The target is a phage Holliday junction resolvase: MKKRIEIFYLENDKNLGNPKGSSRPRFSGGGHTYMPAPYVKHKKFVAEQLPDLMIDKPIRLTIEFYFKPSKSWPKHKKESHIGQPHSIKPDIDNLLKTILDAGNNKLWTDDVLISEIRTFKKWDSVARTVLIIEELNNDEQDV

The starting binder is a nanobody, numbered sequentially along its chain: EVQLVESGGGVVQPGGSLRLSCVASRINFSLYEMAWYRQTPGNQRDWLATITHKGLTFYADSVKGRFTVSRDNAKNTVYLQMNSLRPEDTALYYCRDSLDDYWGQGTLVTVSS

Backbone model:
Amino acid sequence: MKKRIEIFYLENDKNLGNPKGSSRPRFSGGGHTYMPAPYVKHKKFVAEQLPDLMIDKPIRLTIEFYFKPSKSWPKHKKESHIGQPHSIKPDIDNLLKTILDAGNNKLWTDDVLISEIRTFKKWDSVARTVLIIEELNNDEQDV
Amino acid sequence: EVQLVESGGGVVQPGGSLRLSCVASRINFSLYEMAWYRQTPGNQRDWLATITHKGLTFYADSVKGRFTVSRDNAKNTVYLQMNSLRPEDTALYYCRDSLDDYWGQGTLVTVSS
Repeated sequence: MKKRIEIFYLENDKNLGNPKGSSRPRFSGGGHTYMPAPYVKHKKFVAEQLPDLMIDKPIRLTIEFYFKPSKSWPKHKKESHIGQPHSIKPDIDNLLKTILDAGNNKLWTDDVLISEIRTFKKWDSVARTVLIIEELNNDEQDV
Repeated sequence: EVQLVESGGGVVQPGGSLRLSCVASRINFSLYEMAWYRQTPGNQRDWLATITHKGLTFYADSVKGRFTVSRDNAKNTVYLQMNSLRPEDTALYYCRDSLDDYWGQGTLVTVSS
């Protein structure tokens, strides 16, 4: 079984306009940890676009991150970046963590089921994140 | 097997409107993100609009403000309302089931005087 999900972002939004990396936890006075509000809002926005698949089998996950160039860039700069590797912040491991956190107990029952990951980040004219989920042990009916 | 059937295409004058429909079969439609694309001869399919399973909508810059995507989960149908049509909107229009990555056969829209 193979599932494909597209996550879209809002134009001209600082926190919701492109894929966003996971933030480090913050410490409160009293020893508790919390996540910064911009990250929490972003993760919720991503999670609300995800179907409740609750896959309970081992999976291969492919995650494609597409970043839209800044609106302030000259037109020729925007055009020359489309399709090219995205090589600035945020780091791809932080981007991955956001998706794994949003998908846990929603797309799959537990992150431990993810046994293979392929991921990249690129520039594109449309900001989005594409998830491709393949079941590894019971795909015989799909082949 | 998922089947997607587009309808509602036709010939319309510039400035006119059309409403496209896409009926999906044999899926739990309420889980599905649905999208509209269009294609002119010799070109790749261009993304136009997406509606999520919960009804959130996203649009390509070229159609924002003119096109509206909507869904009726009771009828397993997604719609594309196209207003203020231009000659450059002439294309074969496809719906897509993004979750299982299925495409319909397309419906032709021709905008000409």

All structures and binding effects described here are predicted by computer, not measured in a laboratory.

What does D100N, in the binder's CDR3, do to the starting design? It is predicted to diminish binding. D100 forms a salt bridge with target K3, and with asparagine there the binder cannot be placed reliably on the target. Asparagine keeps the size of aspartate, so the lost charge is the likely cause. The starting design remains the reference, the best design so far, on which each variant is built and against which it is judged.

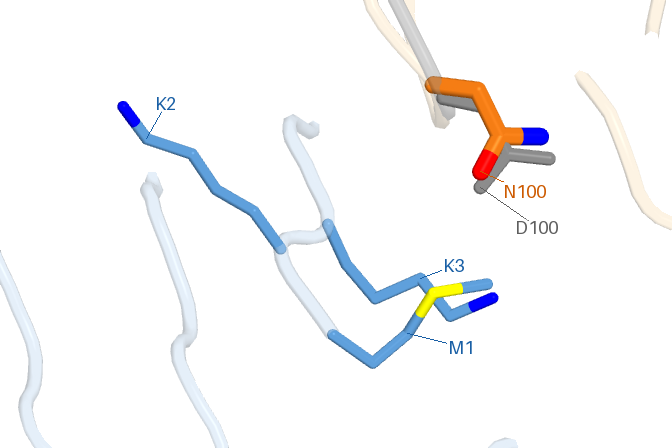
Binder D100N is shown with target M1, K2 and K3, with the old side chain gray, the new one orange and target residues blue. Throughout, dashed lines are the polar contacts of just the one model drawn; the text goes by what most predictions agree on, which may be fewer bonds.

How does the binder fare with F58Y/L99V? Predicted binding is much weaker. In the reference, F58 in CDR2 rests against target F8, F45 and Q49, while L99 in CDR3 touches target K3 and I5 and makes a backbone-to-backbone hydrogen bond with R4. The variant has no dependable binding geometry, and this pair alone cannot show which change is responsible. Neither is kept.

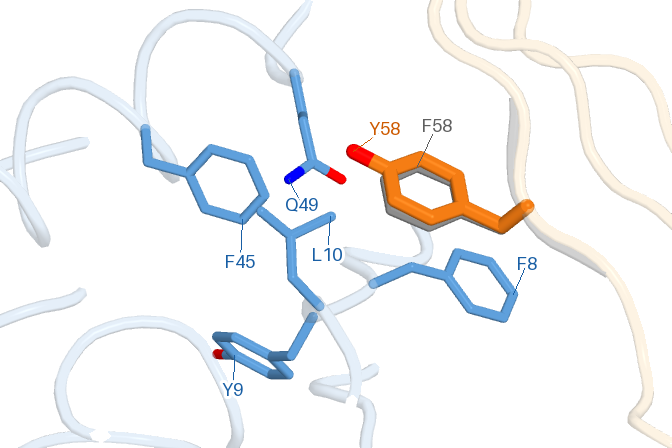
F58Y is shown near target F8, Y9, L10, F45 and Q49, with the double variant laid onto the reference pose.

What about F58Y alone? This too is predicted to diminish binding sharply, and it is dropped. One added hydroxyl leaves the binder's placement uncertain, perhaps because a polar group fits poorly beside the rings of target F8 and F45. F58Y could thus account for the previous result, leaving the effect of L99V unknown.

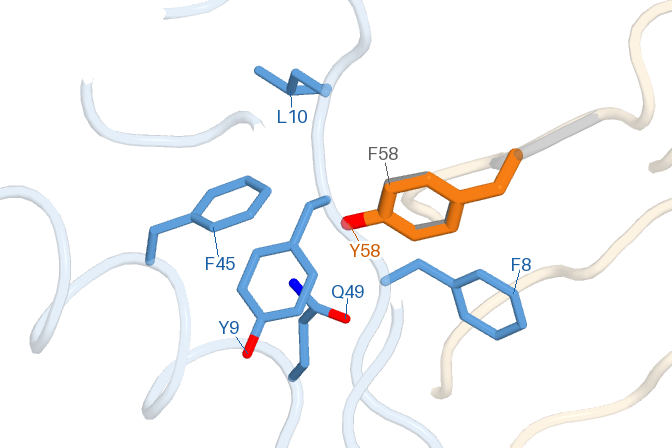
F58Y is overlaid on the reference pose beside target F8, Y9, L10, F45 and Q49.

What follows from H53L/S98T? The pair is predicted to boost binding and becomes the reference. In CDR2, leucine keeps the histidine's contacts with target Q49 and L50 and also reaches P51, while binder T52 now meets target Q49. Binder position 98 only grazes target R4 and E6, before and after. Broader CDR2 packing may explain the gain, but neither change is isolated.

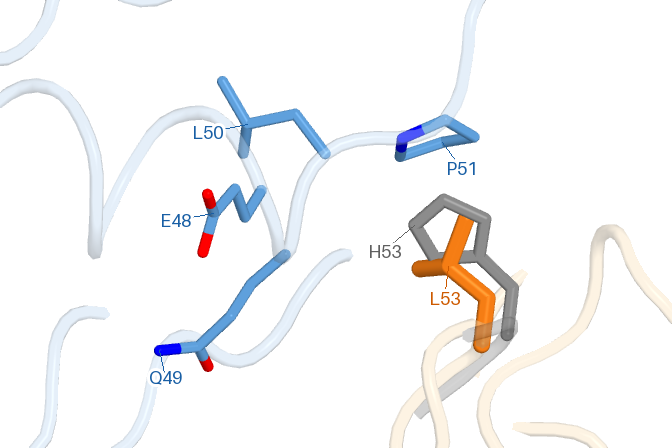
H53L is shown with target E48, Q49, L50 and P51.

How does K54N/L99Y compare? Predicted binding is about the same, so the reference stands. Binder position 54 lies against target E48 as either lysine or asparagine. Y99 preserves the backbone hydrogen bond to target R4 and trades contact with K3 for I5 and P51. A bond between backbones needs no particular side chain, which may be why the larger residue is tolerated.

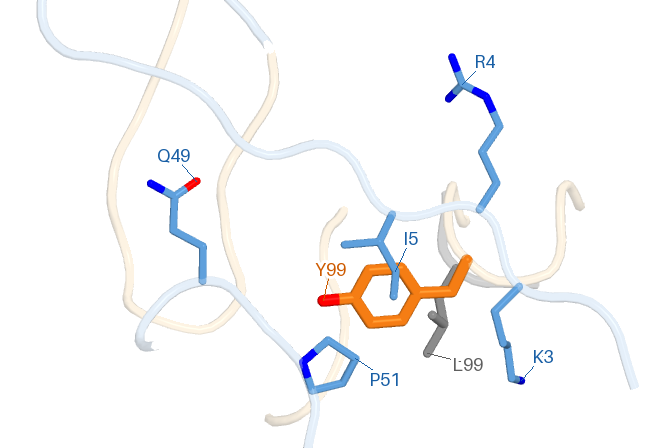
L99Y is shown with target K3, R4, I5, Q49 and P51.

What does F58Y do now that the binder carries H53L/S98T? Predicted binding is again much weaker, and the change is discarded. F58 sits against target F8 in this reference, whereas the tyrosine variant yields no trustworthy complex. The apparent intolerance of the hydroxyl holds in both backgrounds.

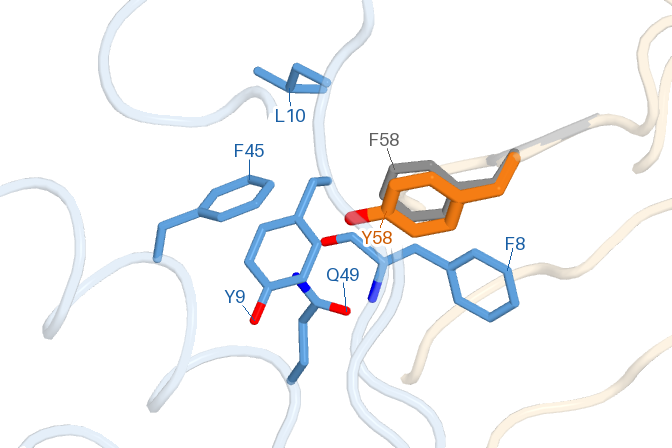
F58Y is laid onto the current reference pose, with target F8, Y9, L10, F45 and Q49.

Where does R96T/T98G, in CDR3, lead? It is predicted to diminish binding greatly and is not kept. Binder R96 lies near the likewise positive target R4, and binder T98 only brushes target R4 and E6. Removing a repulsion might seem helpful, yet the variant cannot be positioned with confidence. The contacts do not explain this; glycine may loosen the loop, or R96 may support its shape.

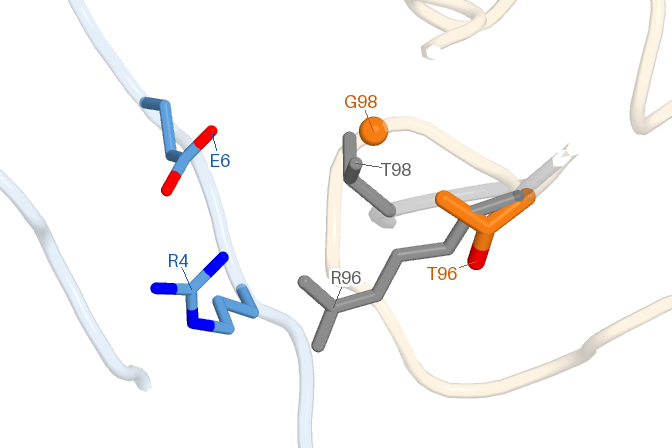
R96T/T98G is overlaid on the reference pose beside target R4 and E6.

What is the effect of L31I/D100Q? Predicted binding is weaker, and the reference stays. In CDR1, I31 loses the leucine's faint contact with target P51. Q100 merely skims target K3 where aspartate makes a salt bridge, and binder T52 loses its contact with target Q49. Either change could contribute, but the result agrees with D100N in suggesting that the negative charge matters.

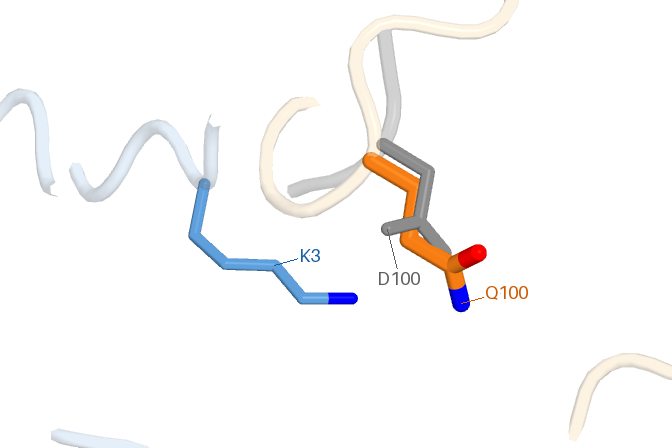
D100Q is shown with target K3.

How does the binder respond to E33Q in CDR1? This change is predicted to boost binding and is carried forward. E33 presses against target E6, bringing two negative charges together. Glutamine keeps that packing and adds a hydrogen bond to the E6 backbone. The benefit probably comes from replacing a repelled carboxylate with a similarly shaped amide that can donate a hydrogen bond.

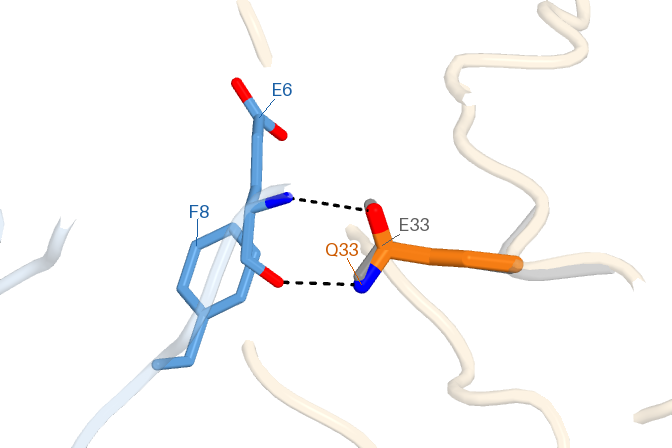
E33Q is shown with target E6 and F8.

What happens with F58D? Predicted binding is far weaker, so phenylalanine stays. F58 contacts target F8 and Y9 in the reference, and no reliable arrangement emerges with aspartate. A short, charged side chain is presumably a poor partner for these aromatic residues. Together with F58Y, this suggests that the site prefers a wholly nonpolar ring.

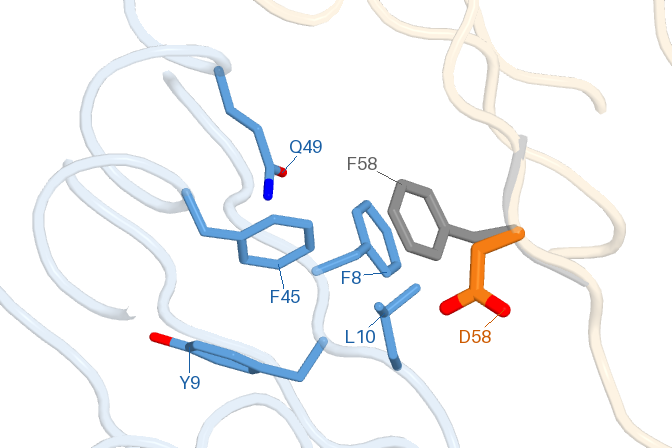
F58D is laid onto the reference pose among target F8, Y9, L10, F45 and Q49.

What comes of L53G? It leaves predicted binding essentially unchanged and is not adopted. Glycine gives up the leucine's contact with target Q49. Meanwhile binder L56 comes to rest on target E48, and binder K54 approaches the like charge of target K106. The side chain at 53 seems dispensable here, possibly because neighboring contacts compensate.

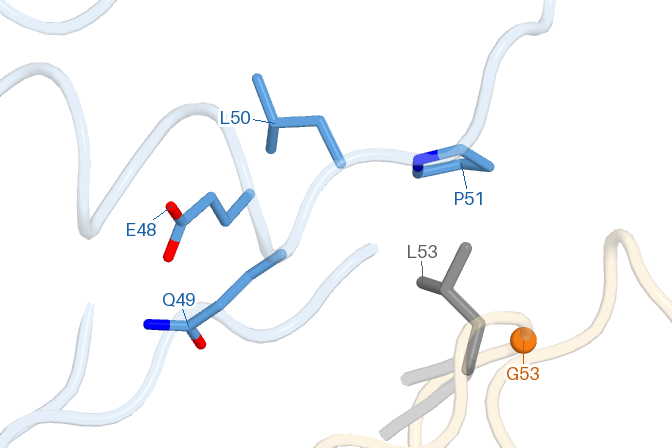
L53G is shown with target E48, Q49, L50 and P51.

And T50G, also in CDR2? It is predicted to diminish binding severely, and threonine is retained. T50 lies against target F8, and without its side chain the model finds no convincing placement for the binder. Glycine may leave a gap beside that ring or make this stretch of backbone too flexible.

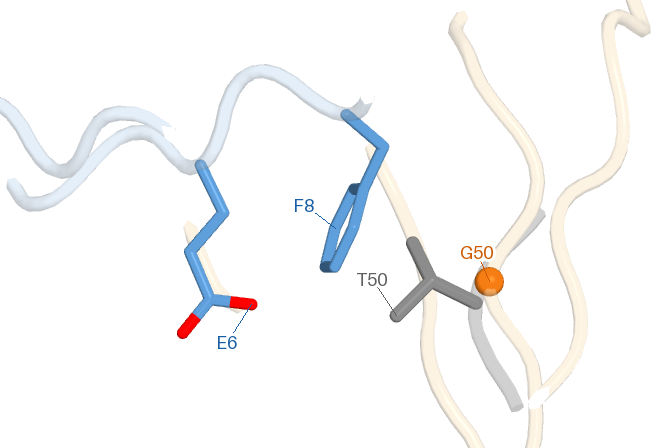
T50G is overlaid on the reference pose with target E6 and F8.

How does L53H/L56M turn out? Predicted binding is stronger, making this the new reference. The restored histidine contacts target Q49, L50 and P51 and hydrogen bonds to the L50 backbone, where leucine meets only Q49. Binder L56 hardly reaches target F45, but the longer, flexible methionine lies across F45, E48 and Q49. These gains plausibly outweigh binder K54 moving near target K106, though the credit cannot be divided between the two changes.

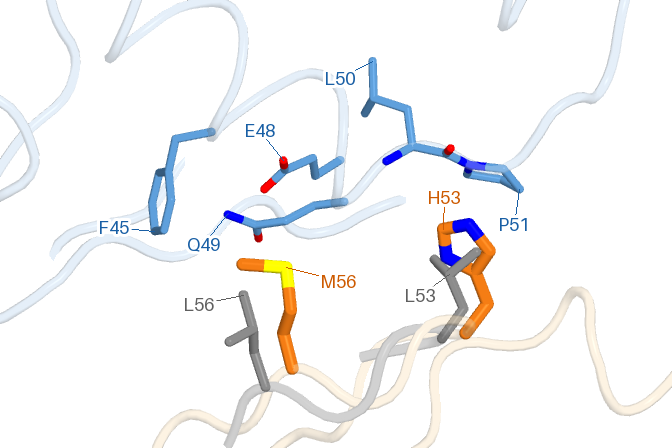
L53H/L56M is shown with target F45, E48, Q49, L50 and P51.

What does L31F/T50H bring? Predicted binding stays about level, and the reference is unchanged. F31 turns a glancing contact with target P51 into packing against target P51, D52 and L53. Binder Q33 gains a hydrogen bond to the backbone of target Q49, and binder F58 picks up target Y9, so more contacts need not mean stronger predicted binding. H50 keeps the threonine's contact with target F8, which may be why it is tolerated in this pair while glycine alone is not.

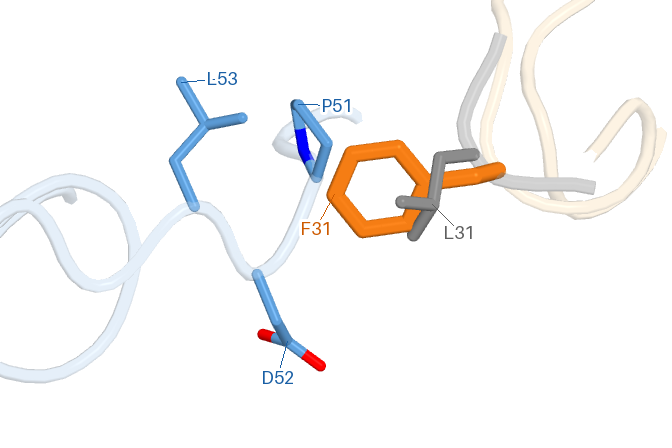
L31F is shown with target P51, D52 and L53.

What results from D101T in CDR3? It is predicted to diminish binding and is set aside. Both side chains make only marginal contact with target R4, so the contacts offer no clear explanation. Aspartate may supply a longer-range attraction to that arginine or help to shape the loop.

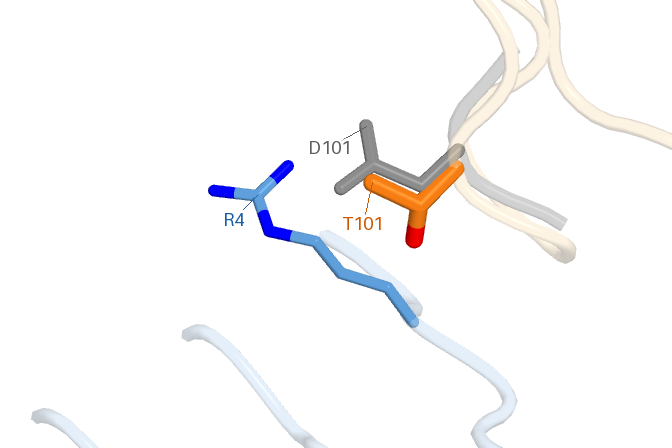
D101T is shown with target R4.

How does Y32S in CDR1 fare? Predicted binding is stronger, and the change joins the reference. Neither tyrosine nor serine touches the target consistently, so direct contacts do not account for the gain. A smaller residue might let the loop settle more favorably around neighboring binder Q33, but that is conjecture.

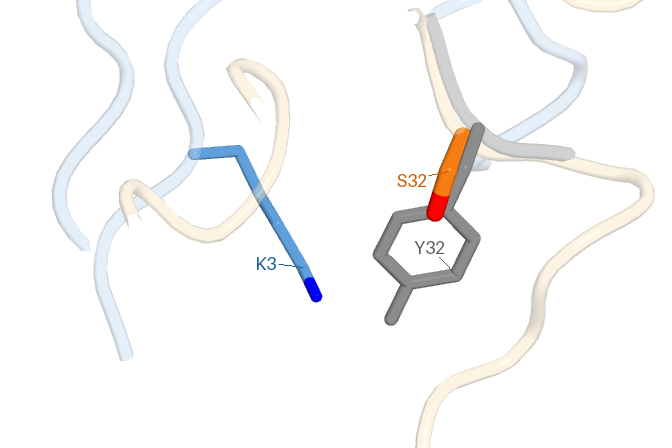
Y32S is shown with target K3.

The best design overall carries Y32S/E33Q/L56M/S98T, with position 53 back at its original histidine, and its predicted binding is much stronger than that of the starting design. Its sequence is: EVQLVESGGGVVQPGGSLRLSCVASRINFSLSQMAWYRQTPGNQRDWLATITHKGMTFYADSVKGRFTVSRDNAKNTVYLQMNSLRPEDTALYYCRDTLDDYWGQGTLVTVSS

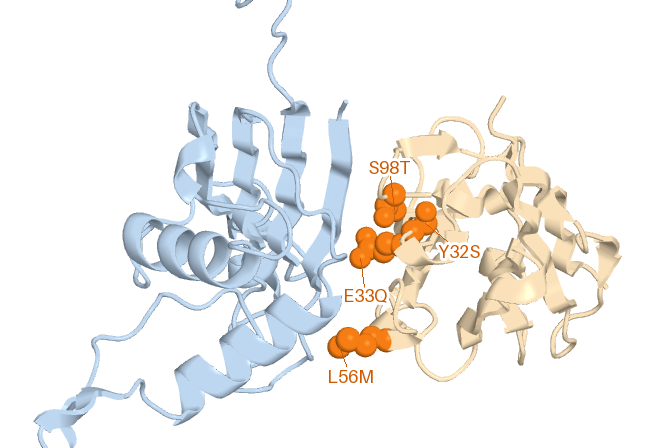
The final complex is shown with the target pale blue, the binder pale orange and the side chains of Y32S/E33Q/L56M/S98T as orange spheres.

The final interface is modelled with confidence, and the predictions favor a binder that covers target F8 and F45 closely. That means phenylalanine at binder position 58 and a side chain at 50, such as threonine, that reaches target F8. Framework W47, never varied, also lies against target F8 and V126. Along target F45 to P51, binder M56 and H53 are favored as a pair, although position 53 is fairly tolerant.

Along the target strand from K3 to E6, the predictions favor a neutral hydrogen bond donor at binder position 33, a backbone hydrogen bond from 99 to target R4, and a negative charge at 100 facing target K3. They also prefer binder S32 and D101, for reasons the contacts leave unclear. Salt bridges from binder D61 to target K68 and from binder K64 to target E11 are present but untested. The changes to avoid, by these predictions, are tyrosine or aspartate at 58, glycine at 50, a return to glutamate at 33, neutral replacements for D100 or D101, and the R96T/T98G pair.